Target, a CHRD domain-containing protein from a Chitinophagaceae bacterium (possibly a single domain of it): MSSRLFTPFNIFKSGVIRVLAFASISLSMATGCSKDDQLTLRNEEFPITAVAGSGVSGTVFIAENLDSTFTITVKLNSTVKDTVHIMNIYNSGQSGNADISVKLVDIIGTGSAAIGETKNITQIIQNTGNYESVNYDEVLRNSKTLKVFYSKNQPDSLIAMATVGR

Starting binder, a 118-residue nanobody (VHH): QVQLQESGGGLVQAGGSLRLSCAASGTTVSRLNVGWYRQAPGKERELVAGILTSGITRYADSVKSRFTISRDNAKNTVYLQMNSLKPEDTAVYYCAASDIEDLGKAYWGQGTQVTVSS

A model of the two together, with the target as the first chain:
């Protein structure tokens, strides 16, 4: 009698009460049934480290969306009040290369923690200025550098950074 | 290679003042982002004050208005002036710096003890 989940519904109906609902089976067995894989999309997180003296740190999350796009979410543990933090991911590792791969959504600084979410990314910008289609695996394939800056008015004043990818 | 040497710690009565110094060598302090950090026994290291190459300063809420960070390029030194000291300011104080041209690399001093007695 029991099938499932709190699957009260299913069980009752199988037109025939179907014990057969059983078959389904192991369906739930595979909770992670093939479909569960679709519900548990891939994601990774990387620490955002404060530049010495800045006090701004956090975490960046890269998540794969169902449509094969990906979303990058930056959570800062603190922000600078009355500023607008600009953020970018750069194609080269930690060297501070100026090649922007992904322009991230600005975070409004409140003095407290804040989150910025850049959704449904399908393309990056290459050194040549050309867009290139990417997916979750490709954005993580090579180490990239995320940089967080003090404000729009001082975009060269780096306050935090992360190494993103392998 | 950048080296940092802290000095100026010691024992002081509550309400007193101390000035910590972080002398840099191996580069000019004008190229460094510098932070003063502290760690009390059993606690995590925390940022106390910072000064970026741009001149922007940052302070922990717990030390606001009581502490002042400054940079003296002629002496290649960063100072932390600590006024109105409280027993809870007791910790080992560390200077840390990063060179903007070598991002991601931080240099640390050995630390100087500050003890505030009530």
């Amino acid at each position: 009698m029991s099938s499932r989940l709190f699957t009260p519904f299913n069980i009752f109906k199988s037109g025939v009460i179907r014990v057969l609902a059983f078959a389904s089976i192991s369906l739930s067995m595979a909770t992670g049934c093939s479909k569960d894989d679709q519900l548990t999309l891939r994601n990774e997180e990387f620490p955002i480290t404060a530049v010495a003296g800045s006090g701004v740190s956090g975490t960046v999350f890269i998540a794969e969306n169902l449509d094969s796009t990906f979303t990058i979410t930056v959570k800062l543990n603190s922000t600078v009040k009355d500023t607008v933090h600009i953020m970018n991911i750069y194609n080269s590792g930690q060297s501070g290369n100026a090649d922007i791969s992904v322009k991230l959504v600005d975070i409004i600084g409140t003095g407290s923690a804040a989150i910025g979410e850049t959704k449904n990314i399908t393309q990056i910008i290459q050194n040549t200025g050309n867009y290139e289609s990417v997916n979750y695996d490709e954005v993580l394939r090579n180490s990239k550098t995320l940089k967080v800056f003090y404000s729009k008015n001082q975009p060269d004043s780096l306050i935090a950074m992360a190494t993103v990818g392998r | 290679q950048v080296q940092l040497q802290e000095s100026g710690g010691g024992l002081v009565q509550a309400g007193g003042s101390l000035r910590l110094s972080c002398a840099a060598s191996g580069t000019t302090v004008s190229r460094l982002n510098v932070g003063w950090y502290r760690q009390a026994p059993g606690k995590e290291r925390e940022l106390v004050a910072g000064i970026l190459t741009s001149g922007i300063t940052r302070y922990a809420d717990s030390v606001k208005s009581r502490f002042t960070i400054s940079r003296d390029n002629a002496k290649n030194t960063v100072y932390l002036q600590m006024n109105s000291l409280k027993p809870e300011d007791t910790a080992v104080y560390y200077c840390a710096a990063s060179d903007i041209e070598d991002l991601g690399k931080a240099y640390w001093g050995q630390g100087t003890q500050v003890t505030v007695s009530s």

The target's site centred on a loop from Val51 to Gly55, with loop residues Val80, Tyr150, Gln154, Ser157 and Leu158 and neighbouring strands nearby. The nanobody faced it with all three CDRs and with framework residues Tyr37 and Leu47. Numbering ran sequentially along each chain and followed no antibody scheme.

All structures and binding changes were computed, and none was checked by measurement. Each mutant was built on, and compared with, the best design up to then, called the parent.

## Mutant 1: positions 35 and 56

The binder with p.Gly35Pro in CDR1 and p.Ile56Arg in CDR2 was predicted to underperform the parent by a wide margin. No reliable complex emerged. Binder Gly35 had grazed target Ala52 and Gly53, while binder Ile56 had rested against target Tyr150 and Gln154. Proline restricts the backbone and arginine adds charge, so either could have done the damage.

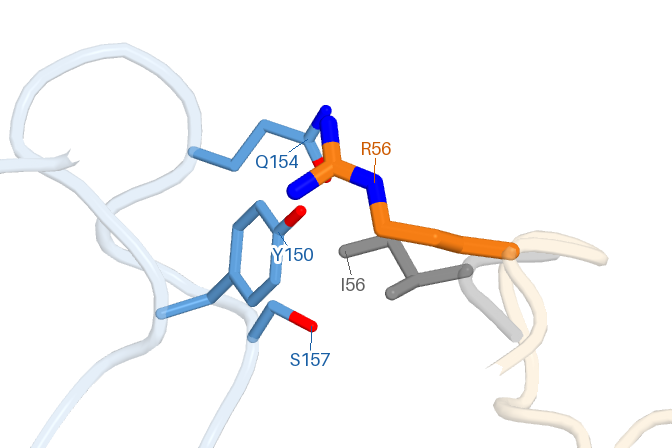
The p.Ile56Arg edit on the parent's pose, with the old side chain gray, the new one orange, and target Tyr150, Gln154 and Ser157 blue. Each close-up shows one of several predicted models, with close polar atoms joined by dashes; the description keeps to bonds found in a majority of the models.

## Mutant 2: position 35

The short version for p.Gly35Leu: likely much worse binding. The model could not place this binder with confidence. Glycine has no side chain, and its light touch on target Ala52 and Gly53 probably marked a spot with no room for one.

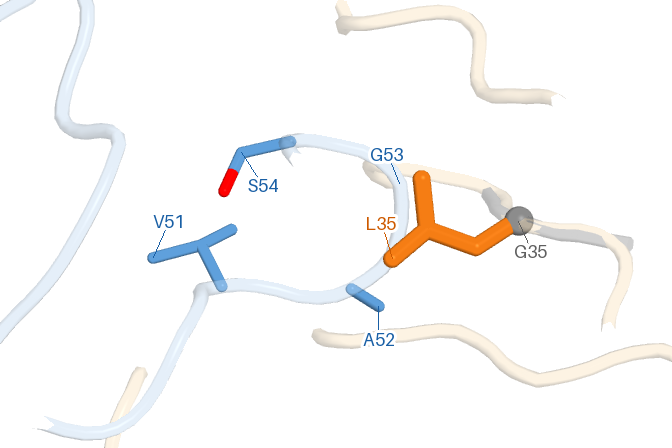
The p.Gly35Leu edit on the parent's pose, beside target Val51 to Ser54.

## Mutant 3: position 33

The modelled interface after p.Asn33Ile in CDR1 was plausibly far less stable. Binder Asn33 had leaned on target Val51, but isoleucine gave no trustworthy pose. Despite that hydrophobic neighbour, the position may have needed asparagine's small, neutral amide.

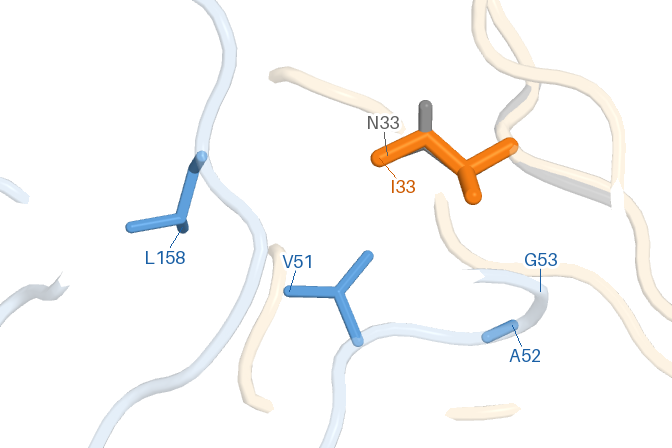
The p.Asn33Ile edit on the parent's pose, near target Val51, Ala52 and Leu158.

## Mutant 4: positions 50 and 58

The binder with p.Gly50Ala and p.Arg58Trp, both in CDR2, was a far weaker predicted hit than the parent. Its placement was uncertain. Binder Gly50 had skimmed target Gly53. Binder Arg58 had lain against target Ser54 and Val80 and hydrogen-bonded to that serine's backbone. Either the new methyl or the broad indole might have crowded the loop.

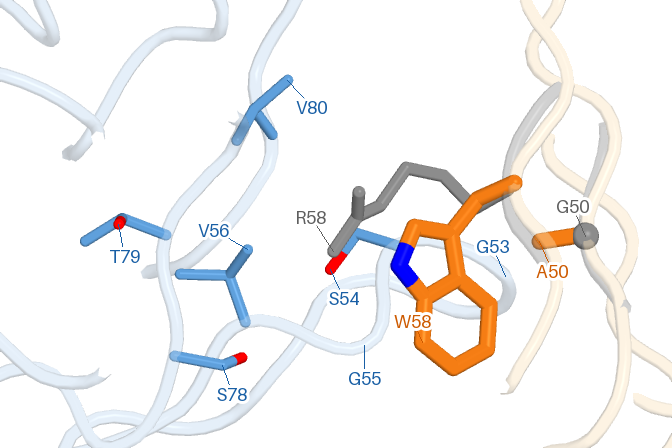
The p.Gly50Ala and p.Arg58Trp edits on the parent's pose, near target Gly53, Ser54 and Val80.

## Mutant 5: position 104

The binder with p.Gly104Leu in CDR3 was predicted to outbind the parent. Glycine had only brushed target Met161, whereas leucine settled against it. Covering methionine's flexible, nonpolar side chain probably supplied the gain. This mutant became the parent.

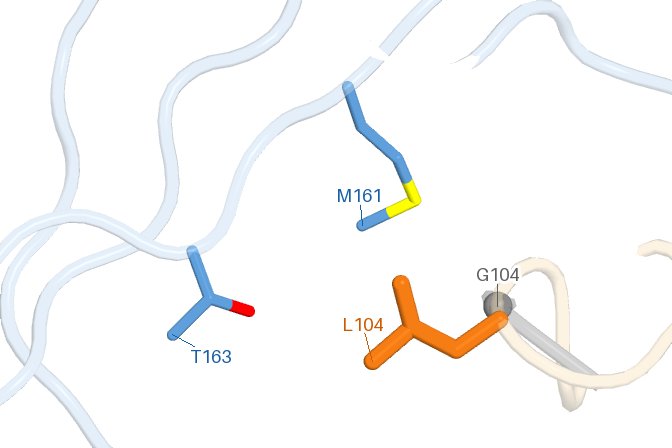
The p.Gly104Leu edit beside target Met161 and Thr163.

## Mutant 6: positions 58 and 106

The short version for p.Arg58Leu in CDR2 with p.Ala106Phe in CDR3: likely better binding. Binder Leu58 gave up arginine's hydrogen bond, kept target Ser54 and Val80, and reached target Tyr150. Binder Phe106 covered target Val51 and Ala52, where alanine had made no lasting contact.

Elsewhere, binder Asn33 shifted from target Val51 to Ala52, binder Leu47 took over from Leu52 against target Ser54, and binder Leu104 reached target Thr49. Both edits plausibly improved nonpolar packing, though their shares could not be separated. Both were carried forward.

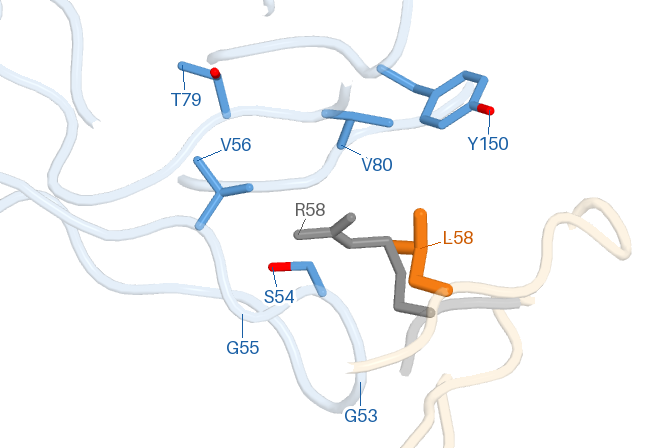
The p.Arg58Leu edit among target Ser54, Val80 and Tyr150.

## Mutant 7: position 33

The modelled interface after p.Asn33Asp was plausibly much less stable. Binder Asn33 had sat against target Ala52, and aspartate left the complex unresolved. The two side chains are nearly the same shape, so a buried charge or the loss of a hydrogen-bond donor was a reasonable suspect. Together with the isoleucine result, this pointed to a need for the amide itself.

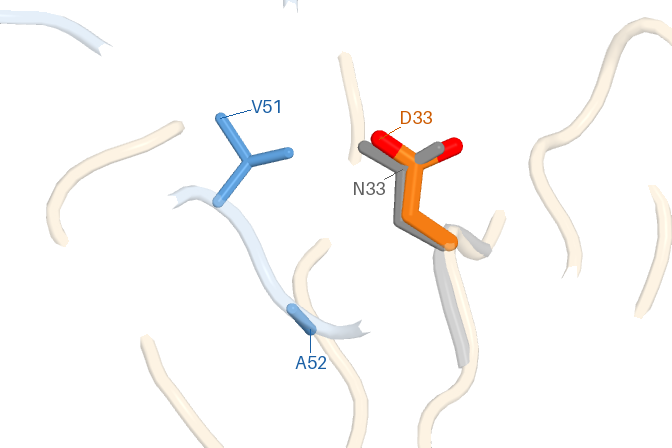
The p.Asn33Asp edit on the parent's pose, beside target Val51 and Ala52.

## Mutant 8: positions 53 and 103

The binder with p.Thr53Ser in CDR2 and p.Leu103Pro in CDR3 was a stronger predicted hit than the parent. Binder position 53 had no persistent target contact before or after, and Pro103 met target Val51, Leu158 and Met161 just as leucine had.

The differences lay elsewhere: binder Asn33 regained target Val51, and binder Ser98 formed a hydrogen bond to the backbone of target Ala52. Proline may have held CDR3 in a helpful shape, but neither edit was tested alone. Both entered the parent.

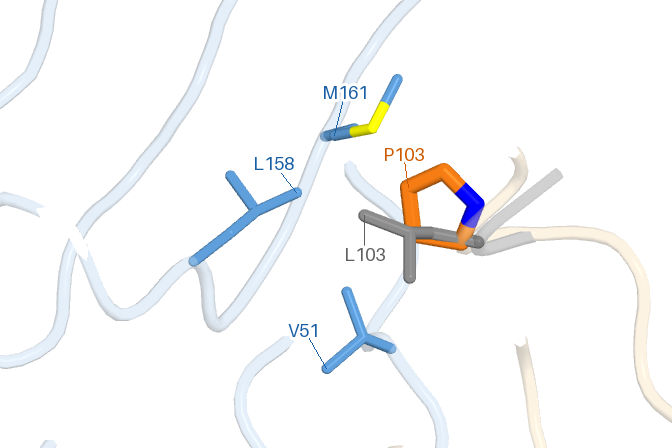
The p.Leu103Pro edit beside target Val51, Leu158 and Met161.

## Mutant 9: positions 54 and 98

The binder with p.Ser54Ala in CDR2 and p.Ser98Thr in CDR3 roughly matched the parent in predicted binding. Binder Ala54 lost the hydrogen bond to target Ser157 and only grazed it. Binder Thr98 kept the backbone bond to target Ala52 and added packing there. Binder Leu47 came away from target Ser54, and binder Pro103 from target Val51. Gains and losses may have cancelled, and the parent stayed.

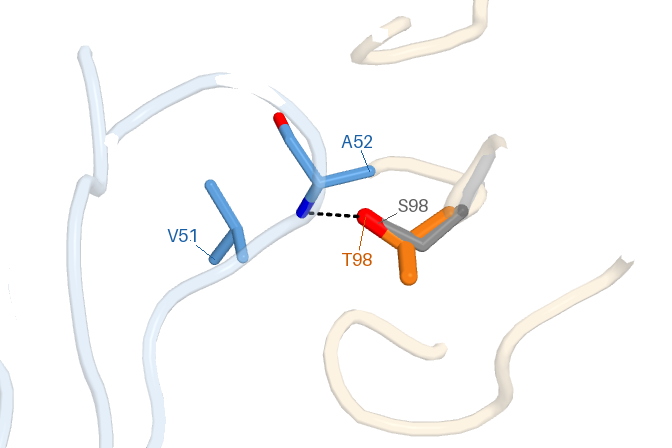
The p.Ser98Thr edit near target Val51 and Ala52, with the parent laid onto the mutant's pose.

## Mutant 10: positions 35 and 97

The short version for p.Gly35Ser in CDR1 with p.Ala97Ser in CDR3: likely far worse binding. Like the residues they replaced, both serines lightly touched target Ala52, and Ser35 also Gly53. However, binder Tyr37 lost its hydrogen bond to the backbone of target Gly53. Binder Asn33 also let go of target Val51, and binder Leu47 of target Ser54. Even these small additions, singly or together, may have nudged the target loop out of its seat.

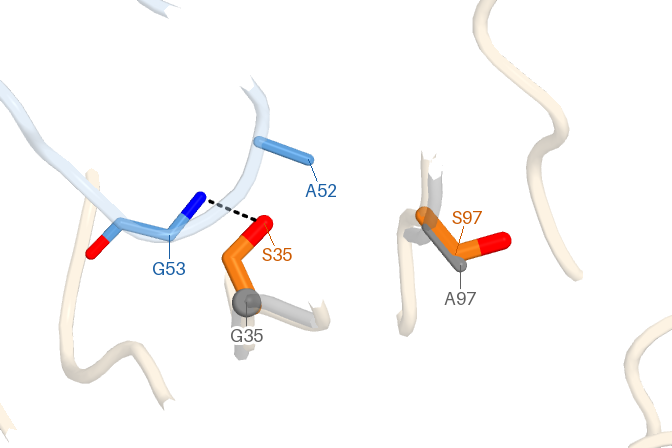
The p.Gly35Ser and p.Ala97Ser edits beside target Ala52 and Gly53.

## Mutant 11: position 35

The modelled interface after p.Gly35Met was plausibly far less stable, and no dependable binding arrangement was found. Methionine is flexible and unbranched, yet it fared as poorly as leucine. Simple lack of space beside target Ala52 and Gly53 fitted every substitution tried here.

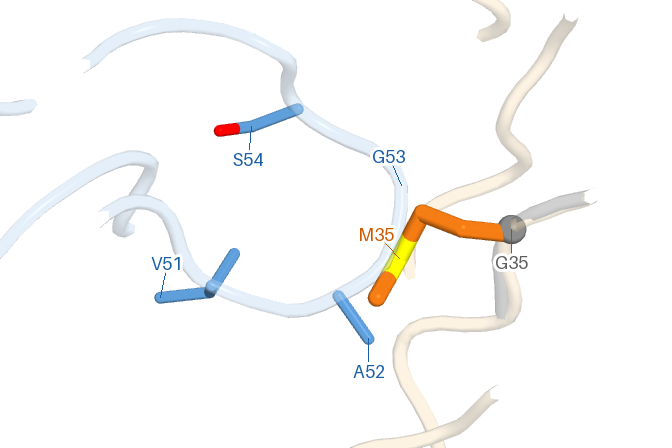
The p.Gly35Met edit on the parent's pose, beside target Val51 to Ser54.

## Mutant 12: position 34

The binder with p.Val34Met in CDR1 was a predicted hit comparable to the parent. Both residues made only marginal contact with target Ala52 and Gly53. This side chain probably pointed into the nanobody's core, which would explain why extra length mattered so little. The edit was not kept.

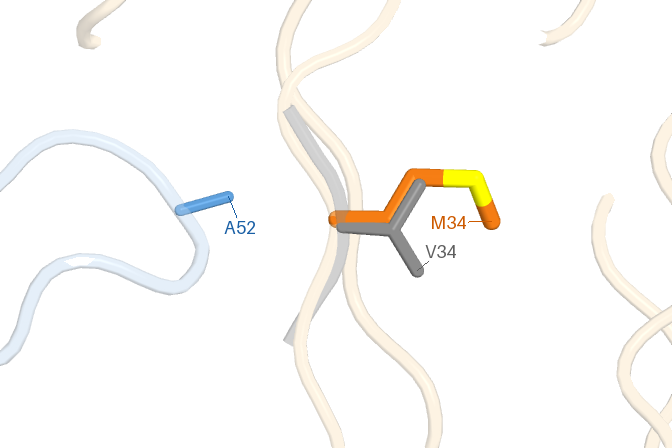
The p.Val34Met edit near target Ala52.

## Mutant 13: positions 52 and 106

The binder with p.Leu52Asp in CDR2 and p.Phe106Tyr in CDR3 was predicted to fall far short of the parent. It could not be positioned reliably. Binder Leu52 had loosely bordered target Val51 to Ser54, Leu158 and Ile159, and binder Phe106 had covered target Val51 and Ala52. A charge in that largely nonpolar hollow could be costly, although tyrosine's hydroxyl could not be cleared of blame.

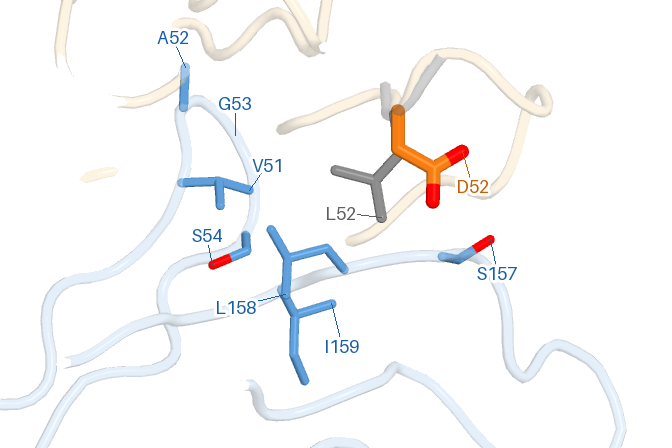
The p.Leu52Asp edit on the parent's pose, among target Val51 to Ser54, Leu158 and Ile159.

## Mutant 14: position 52

The short version for p.Leu52Tyr: likely much worse binding. Tyrosine replaced leucine's light contacts with firm ones to target Val51, Ser54 and Ile159, and hydrogen-bonded to that serine. These contacts did not explain the loss. The larger, more polar ring may have strained a space suited to leucine.

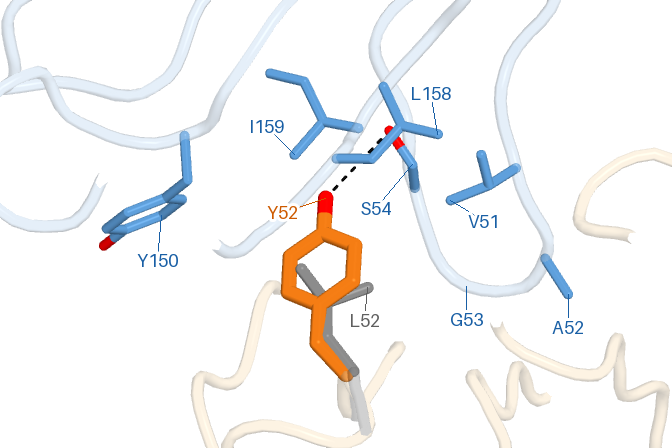
The p.Leu52Tyr edit among target Val51, Ser54 and Ile159.

## Mutant 15: positions 52 and 98

The modelled interface after p.Leu52Val and p.Ser98Tyr was plausibly far less stable, with no convincing pose. Valine may have underfilled the hollow by target Leu158 and Ile159. Alternatively, tyrosine may have been too large where binder Ser98 had hydrogen-bonded to the backbone of target Ala52. The pair left the cause open.

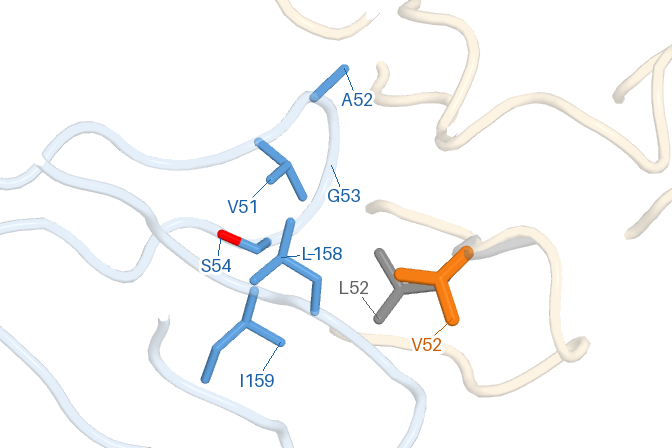
The p.Leu52Val edit on the parent's pose, among target Val51 to Ser54, Leu158 and Ile159.

## Mutant 16: positions 103 and 104

The binder with p.Pro103Phe and p.Leu104Lys in CDR3 was a weaker predicted hit than the parent. Binder Phe103 retained proline's contacts with target Val51, Leu158 and Met161. Binder Lys104 kept target Met161 but traded packing against Thr49 for a hydrogen bond to Thr163. A looser loop or a charge beside the nonpolar patch might have outweighed that bond.

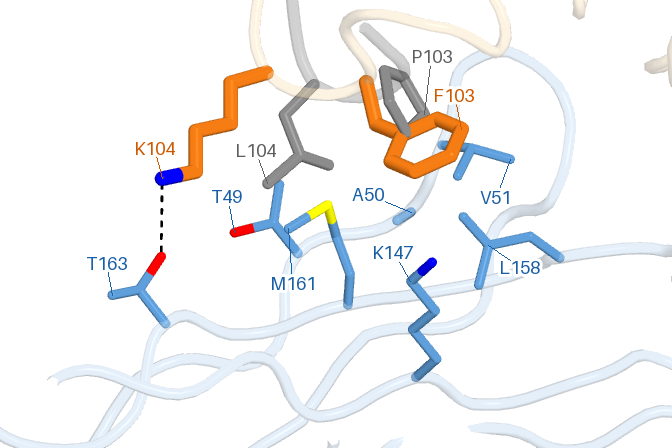
The p.Pro103Phe and p.Leu104Lys edits near target Thr49, Val51, Leu158, Met161 and Thr163.

## Mutant 17: position 104

The binder with p.Leu104Val was predicted to match the parent, more or less. Valine preserved the contacts with target Thr49 and Met161, suggesting that a smaller aliphatic side chain was enough. Leucine was retained.

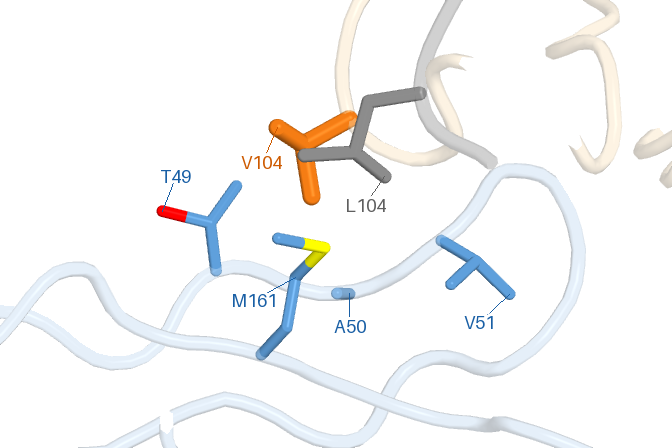
The p.Leu104Val edit beside target Thr49 and Met161.

## The best design and what the target favored

Mutant 8 was the best overall, with a confidently modelled interface and predicted binding far better than the start. It carried p.Thr53Ser, p.Arg58Leu, p.Leu103Pro, p.Gly104Leu and p.Ala106Phe.

Final binder: QVQLQESGGGLVQAGGSLRLSCAASGTTVSRLNVGWYRQAPGKERELVAGILSSGITLYADSVKSRFTISRDNAKNTVYLQMNSLKPEDTAVYYCAASDIEDPLKFYWGQGTQVTVSS

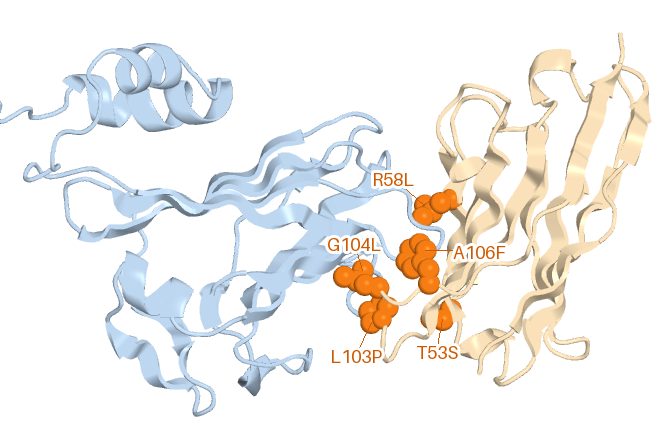
The whole final complex, with the target pale blue, the binder pale orange and side chains that differ from the start as orange spheres.

The predictions favored a close fit around target Val51 to Ser54, flanked by nonpolar side chains. In CDR3, binder position 104 suited leucine or valine against target Thr49 and Met161. Binder Pro103 covered target Val51, Leu158 and Met161, and binder Phe106 covered target Val51 and Ala52. In CDR2, binder Leu58 met target Ser54, Val80 and Tyr150, and binder Ile56 met target Tyr150 and Gln154. Support for those four residues came only from paired edits.

The modelled loop was held by hydrogen bonds from binder Tyr37 to the backbone of target Gly53 and from a small hydroxyl residue at binder position 98 to the backbone of target Ala52, with binder Leu47 alongside. Binder Ser54 bonded to target Ser157, though a paired edit removed that bond at no evident net cost.

The predictions favored keeping asparagine at binder position 33, glycine at 35 and leucine at 52, and more tentatively Gly50 and Ala97. They argued against adding bulk or charge against the central loop, where a light contact did not imply spare room.